Engineer: What surface does this minibinder cover on Phytophthora tubulin-specific chaperone A?

The target is: MAPKQNIEVLRQQHSQETMAPKQDIAVLEQQHAQDIATFKKLYVLQAQEMKRMKEQNKKTNSALFDTERAIEAVTDELKTKDNILLGVRNVVNALVKSKIGA

The starting binder is: SEEKLRKIKEALDKLDKQTKEKLDEFQEKAKKLRKNGGSPKDIDELRGAIEKFYIEMQKEYKELFRELA

Co-folded model of the target and the binder:
Amino acid sequence: MAPKQNIEVLRQQHSQETMAPKQDIAVLEQQHAQDIATFKKLYVLQAQEMKRMKEQNKKTNSALFDTERAIEAVTDELKTKDNILLGVRNVVNALVKSKIGA
Amino acid sequence: SEEKLRKIKEALDKLDKQTKEKLDEFQEKAKKLRKNGGSPKDIDELRGAIEKFYIEMQKEYKELFRELA
């Protein structure tokens, strides 16, 4: 699945829990626990993508080299990593806003 | 505290700016390799630089996350 979908799922989970005025600490603690789980999931997805990249790189080096396809693969991996990092940044930024009441 | 949160927000903004600048740099390098016909070594070097940079950025965001928790 594309990183875009993972980011949207994270936003939906966060939005569902934070749209109304906060009633008590228990709601905030539940939201923080979900944000932590989301962060860990995104971190694991990046590690899995790194492993996939290394395996694909070995296949490219041992097969007939195709410059255009190799560059396309690098460009696709760049987009994937950027989207995952954007998701991580959005989670951290949401936690900052939650702690200052913004 | 408010000072700690302000510093974290400043660090977050700085990391975001660094990421955007590096993204543009990597995209320009990929464009040049496509236009000029990059070697397997050149492409592997770009791939390695991308991986190293995003690993470093993830570590920085992880540290900020820890300070918030």

Analyst: It covers a long helical face, with leucines, valines and isoleucines set among charged side chains. Every structure and outcome here is computed by a model, and none is measured experimentally.

Engineer: What does R47→K do in the binder's second helix?

Analyst: It is expected to hurt. Lysine keeps the positive charge but offers fewer hydrogen bonds. Neither version is reliably placed on the target, so contacts cannot explain the loss.

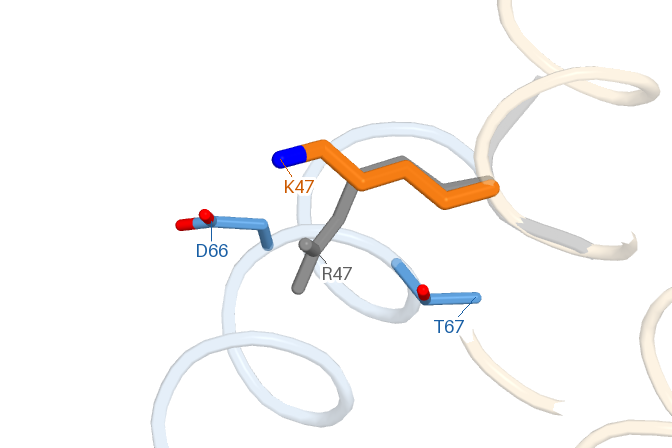
R47→K with target D66 and T67, the old binder laid onto the new pose; the old side chain is gray, the new one orange and target residues blue. These views use one predicted model apiece and draw its polar contacts as dashes; the description keeps to bonds found in a majority of the models.

Engineer: And R34→H, in the first helix?

Analyst: The predicted effect is neutral, so arginine stays. Histidine is shorter and mostly uncharged, and the binder's placement is uncertain with either.

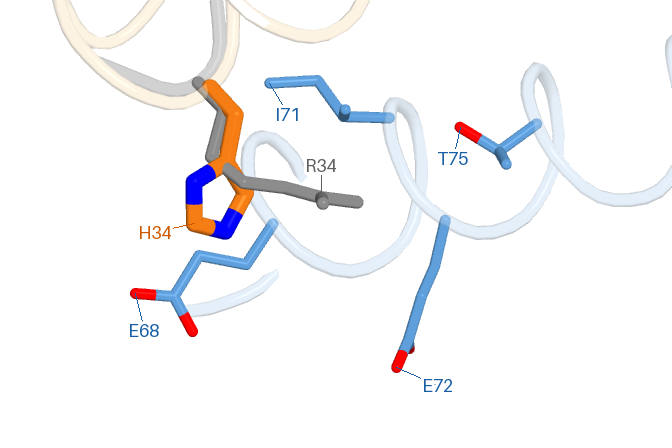
R34→H with target E68, I71, E72 and T75.

Engineer: How about L12→E, in the same helix?

Analyst: That candidate is inferior to the start by the score. Trading a hydrophobic side chain for an acid may be costly here, though there are no dependable contacts to confirm it.

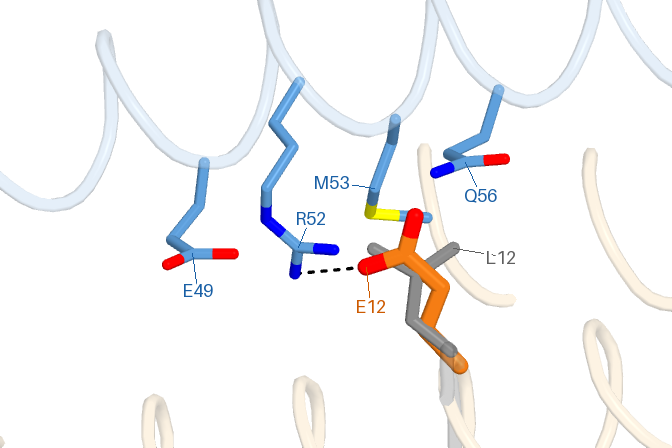
L12→E with target E49, R52, M53 and Q56, the old binder laid onto the new pose.

Engineer: What about R34→V?

Analyst: The predicted effect is negative. Lost charge alone seems an unlikely cause, since histidine is tolerated. Valine's poorer fit in helices might matter, but the interface remains unresolved.

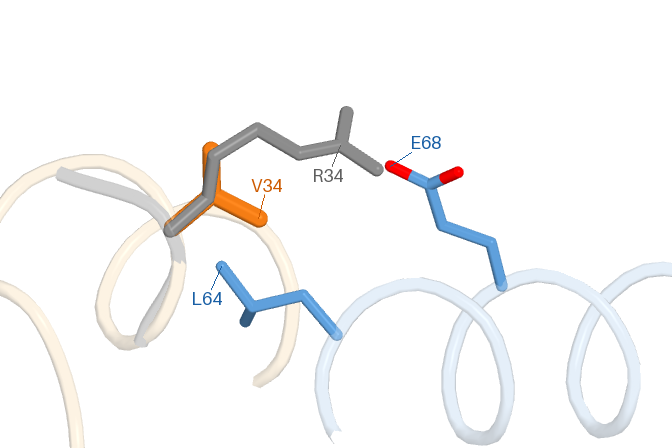
R34→V with target L64 and E68, the old binder laid onto the new pose.

Engineer: What comes of Q58→M, in the second helix?

Analyst: It is about level with the start and is not kept. Replacing a polar amide with a flexible hydrophobic chain leaves the docking unsettled.

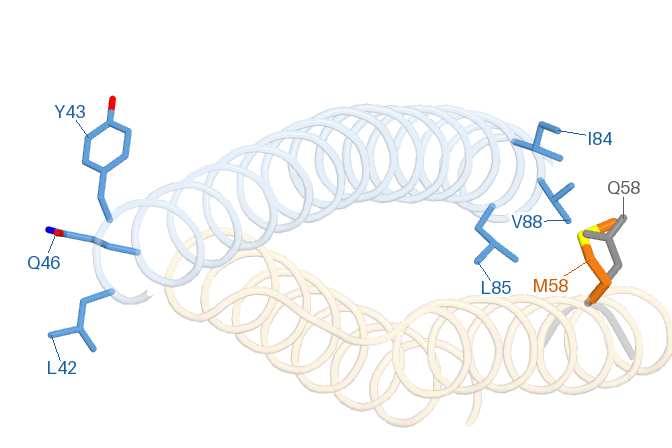
Q58→M with target L42, Y43, Q46, I84, L85 and V88.

Engineer: And L68→Q, near the binder's C-terminus?

Analyst: This candidate is less likely to bind, by the model. The position becomes polar, but neither version gives trustworthy contacts to compare.

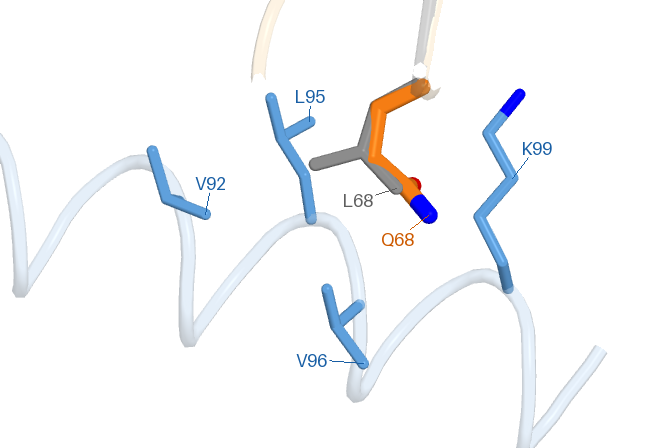
L68→Q with target V92, L95, V96 and K99.

Engineer: How does L68→E fare?

Analyst: It is also inferior to the start by the score, again without a reliable placement. Since both an amide and an acid lose, I infer that leucine's hydrophobic character matters here.

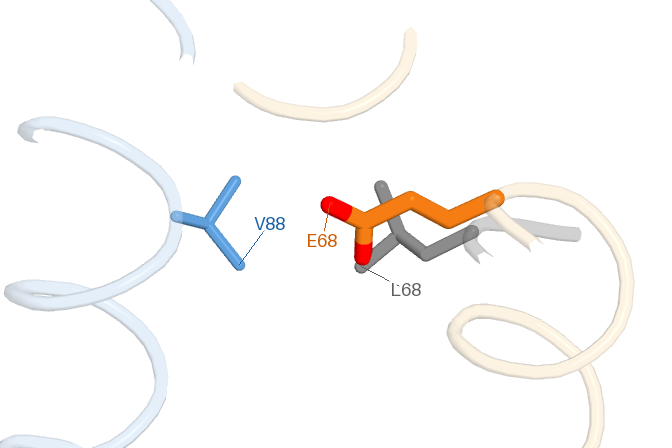
L68→E with target V88, the old binder laid onto the new pose.

Engineer: What about L5→A, early in the first helix?

Analyst: It is far superior by the score and becomes the current lead. The binder now takes a defined position, with its A5 against target I100. Alanine is small and favors helices, so it may let this end settle where leucine is too bulky. Without dependable contacts for leucine, that remains an inference.

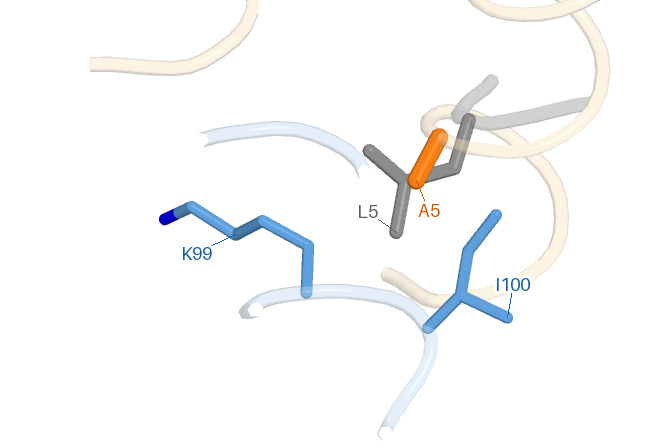
L5→A with target K99 and I100.

Engineer: On that background, what does D16→E do?

Analyst: It is expected to reduce affinity sharply. In the current lead, D16 on the first helix rests against target R89 and forms a salt bridge with it. With glutamate, the binder's placement becomes uncertain. The charge is unchanged, so the extra methylene probably spoils the geometry.

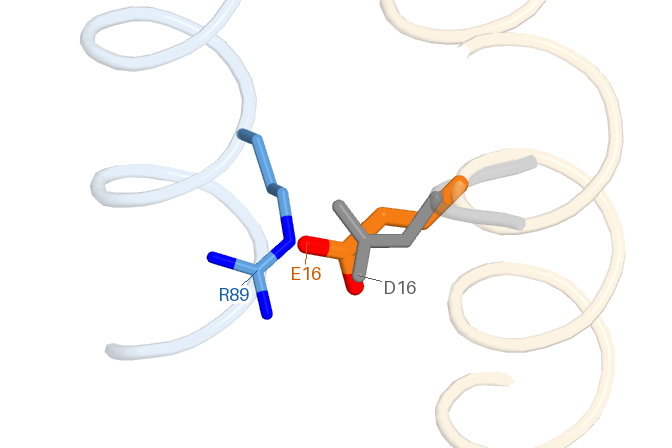
D16→E with target R89, the candidate laid onto the earlier pose.

Engineer: And E51→D, in the second helix?

Analyst: The predicted effect is positive, and the current lead now carries L5→A + E51→D. Glutamate only grazes target K81, whereas aspartate makes a salt bridge with it. The shorter chain apparently holds its charge in a better place.

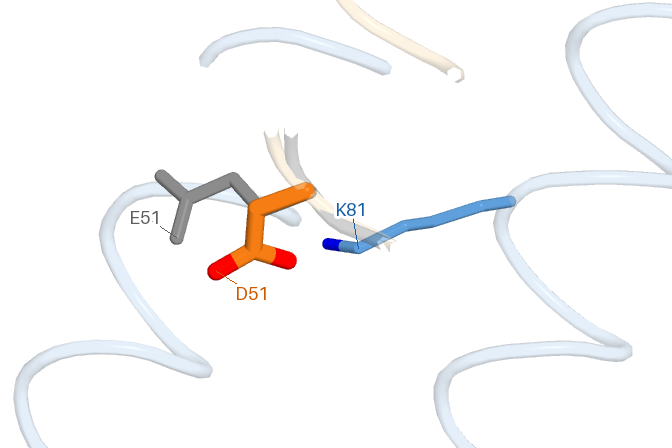
E51→D with target K81, the old binder laid onto the new pose.

Engineer: What happens with D16→A?

Analyst: The candidate is much less likely to bind, by the model. Alanine removes the acid that pairs with target R89, and no clear binding mode remains. Taken with the glutamate result, this suggests the position needs both aspartate's charge and its length.

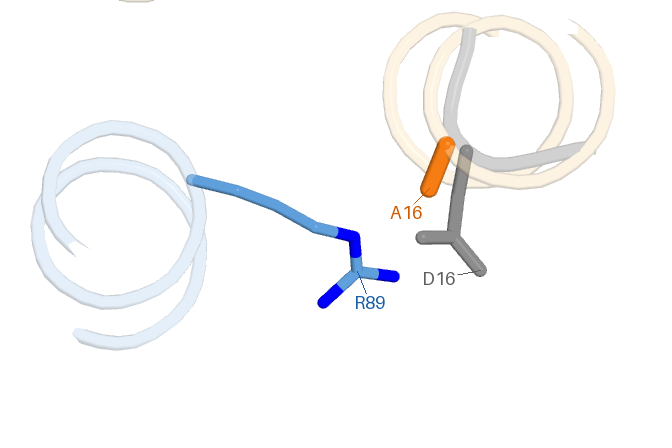
D16→A with target R89, the candidate laid onto the earlier pose.

Engineer: How about Y54→T, midway along the second helix?

Analyst: It is far inferior to the current lead by the score. Tyrosine lies against target L78, K81, D82 and L85, and hydrogen-bonds to that D82. Threonine touches only target V74, with the binder docked differently. It is probably too short to replace the ring's broad packing or reach the same polar partner.

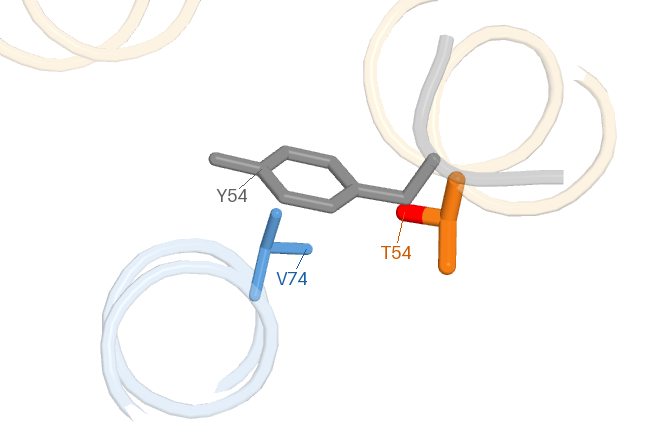
Y54→T with target V74, the old binder laid onto the new pose.

Engineer: And I43→V, near the start of that helix?

Analyst: The prediction hardly moves, so isoleucine stays. It contacts target A70 and I71, while valine contacts target F65 and A70. The backbone of binder G38 also gains a hydrogen bond to target T67, so gains and losses may cancel.

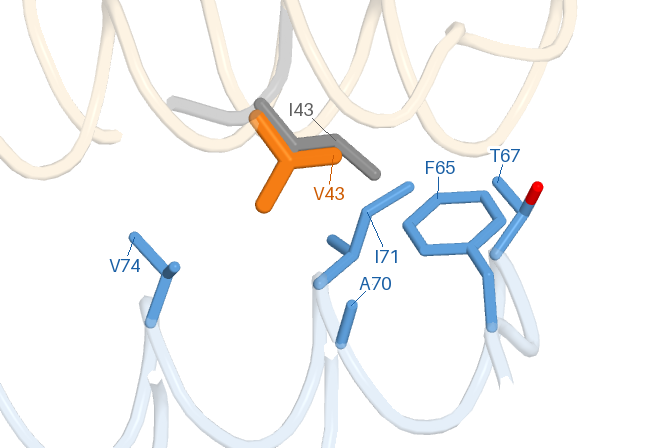
I43→V with target F65, T67, A70, I71 and V74.

Engineer: What does D13→N do in the first helix?

Analyst: Predicted binding is about the same, and the current lead stands. A salt bridge to target R89 becomes a hydrogen bond. A neutral partner may suffice because binder D16 still supplies a negative charge nearby.

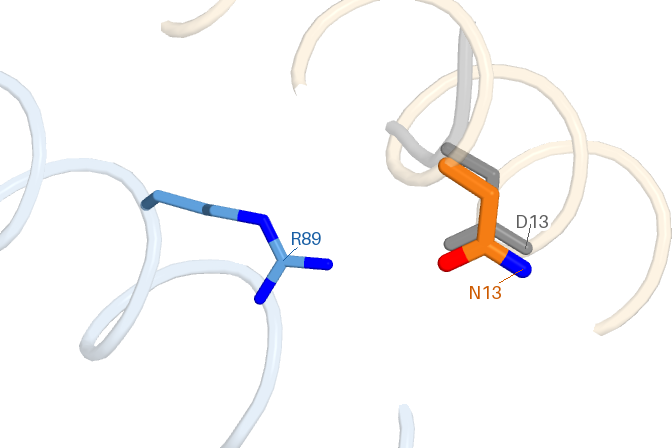
D13→N with target R89.

Engineer: What about the binder's F65→D, late in the second helix?

Analyst: That mutation is expected to hurt badly. Phenylalanine nestles against target D35, V92 and L95, and with aspartate the binder has no dependable placement. Likely causes are lost hydrophobic packing and repulsion from target D35.

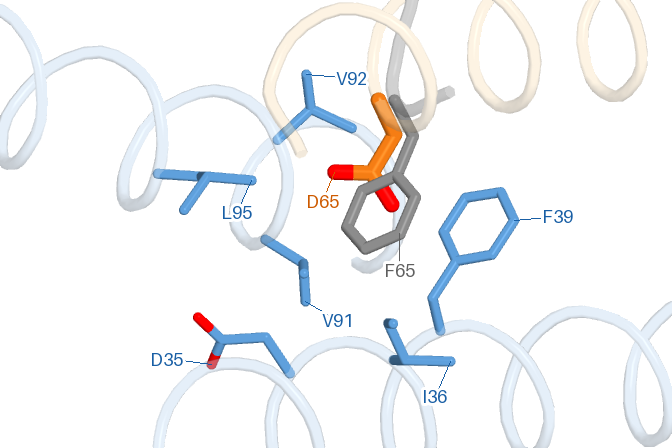
F65→D with target D35, I36, F39, V91, V92 and L95, the candidate laid onto the earlier pose.

Engineer: And Y61→W, one helical turn earlier?

Analyst: The predicted effect is strongly negative. Tyrosine fits against target L85, V88 and R89, whereas tryptophan meets target K81 and L85 in a different binding arrangement. The larger ring system presumably does not fit the original site.

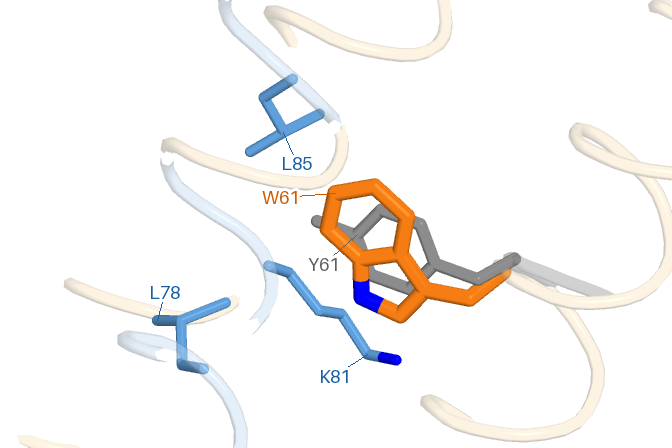
Y61→W with target L78, K81 and L85, the old binder laid onto the new pose.

Engineer: Which design is best overall?

Analyst: The one carrying L5→A + E51→D. It is far superior to the start by the score, and its interface is predicted with moderate confidence.

Its sequence is: SEEKARKIKEALDKLDKQTKEKLDEFQEKAKKLRKNGGSPKDIDELRGAIDKFYIEMQKEYKELFRELA

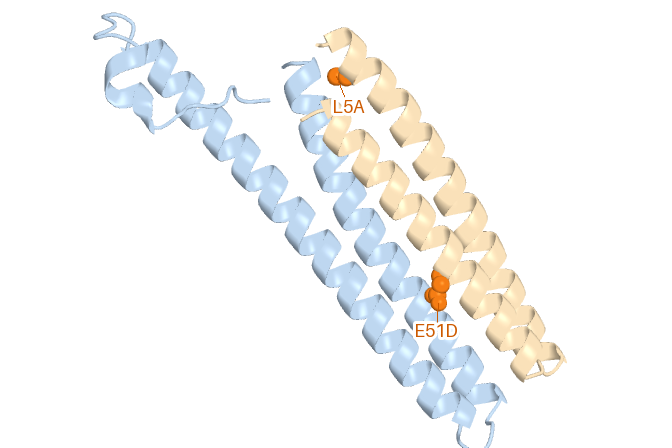
The whole final complex, target pale blue and binder pale orange, with the side chains from L5→A + E51→D as orange spheres.

Engineer: So what does this target want from a binder?

Analyst: The predictions favor two helices covering its hydrophobic stripe. Binder Y54, Y61 and F65 lay aromatic rings along target L78, L85, V88, V92 and L95. Binder L12 and L68 add hydrophobic packing around target V96, and a small residue at binder position 5 suits target I100. Short acids are favored at binder positions 16 and 51, facing target R89 and K81 respectively. There is more latitude at binder positions 13 and 43, where conservative mutations change little.

The predictions disfavor lengthening or removing the acid at binder position 16, threonine at 54, tryptophan at 61 and aspartate at 65. On weaker evidence, from candidates without a settled placement, they also argue against glutamate at 12, polar residues at 68, valine at 34 and lysine at 47. In the final model, the binder's arginines at those last two positions form salt bridges with target E68 and E77 respectively.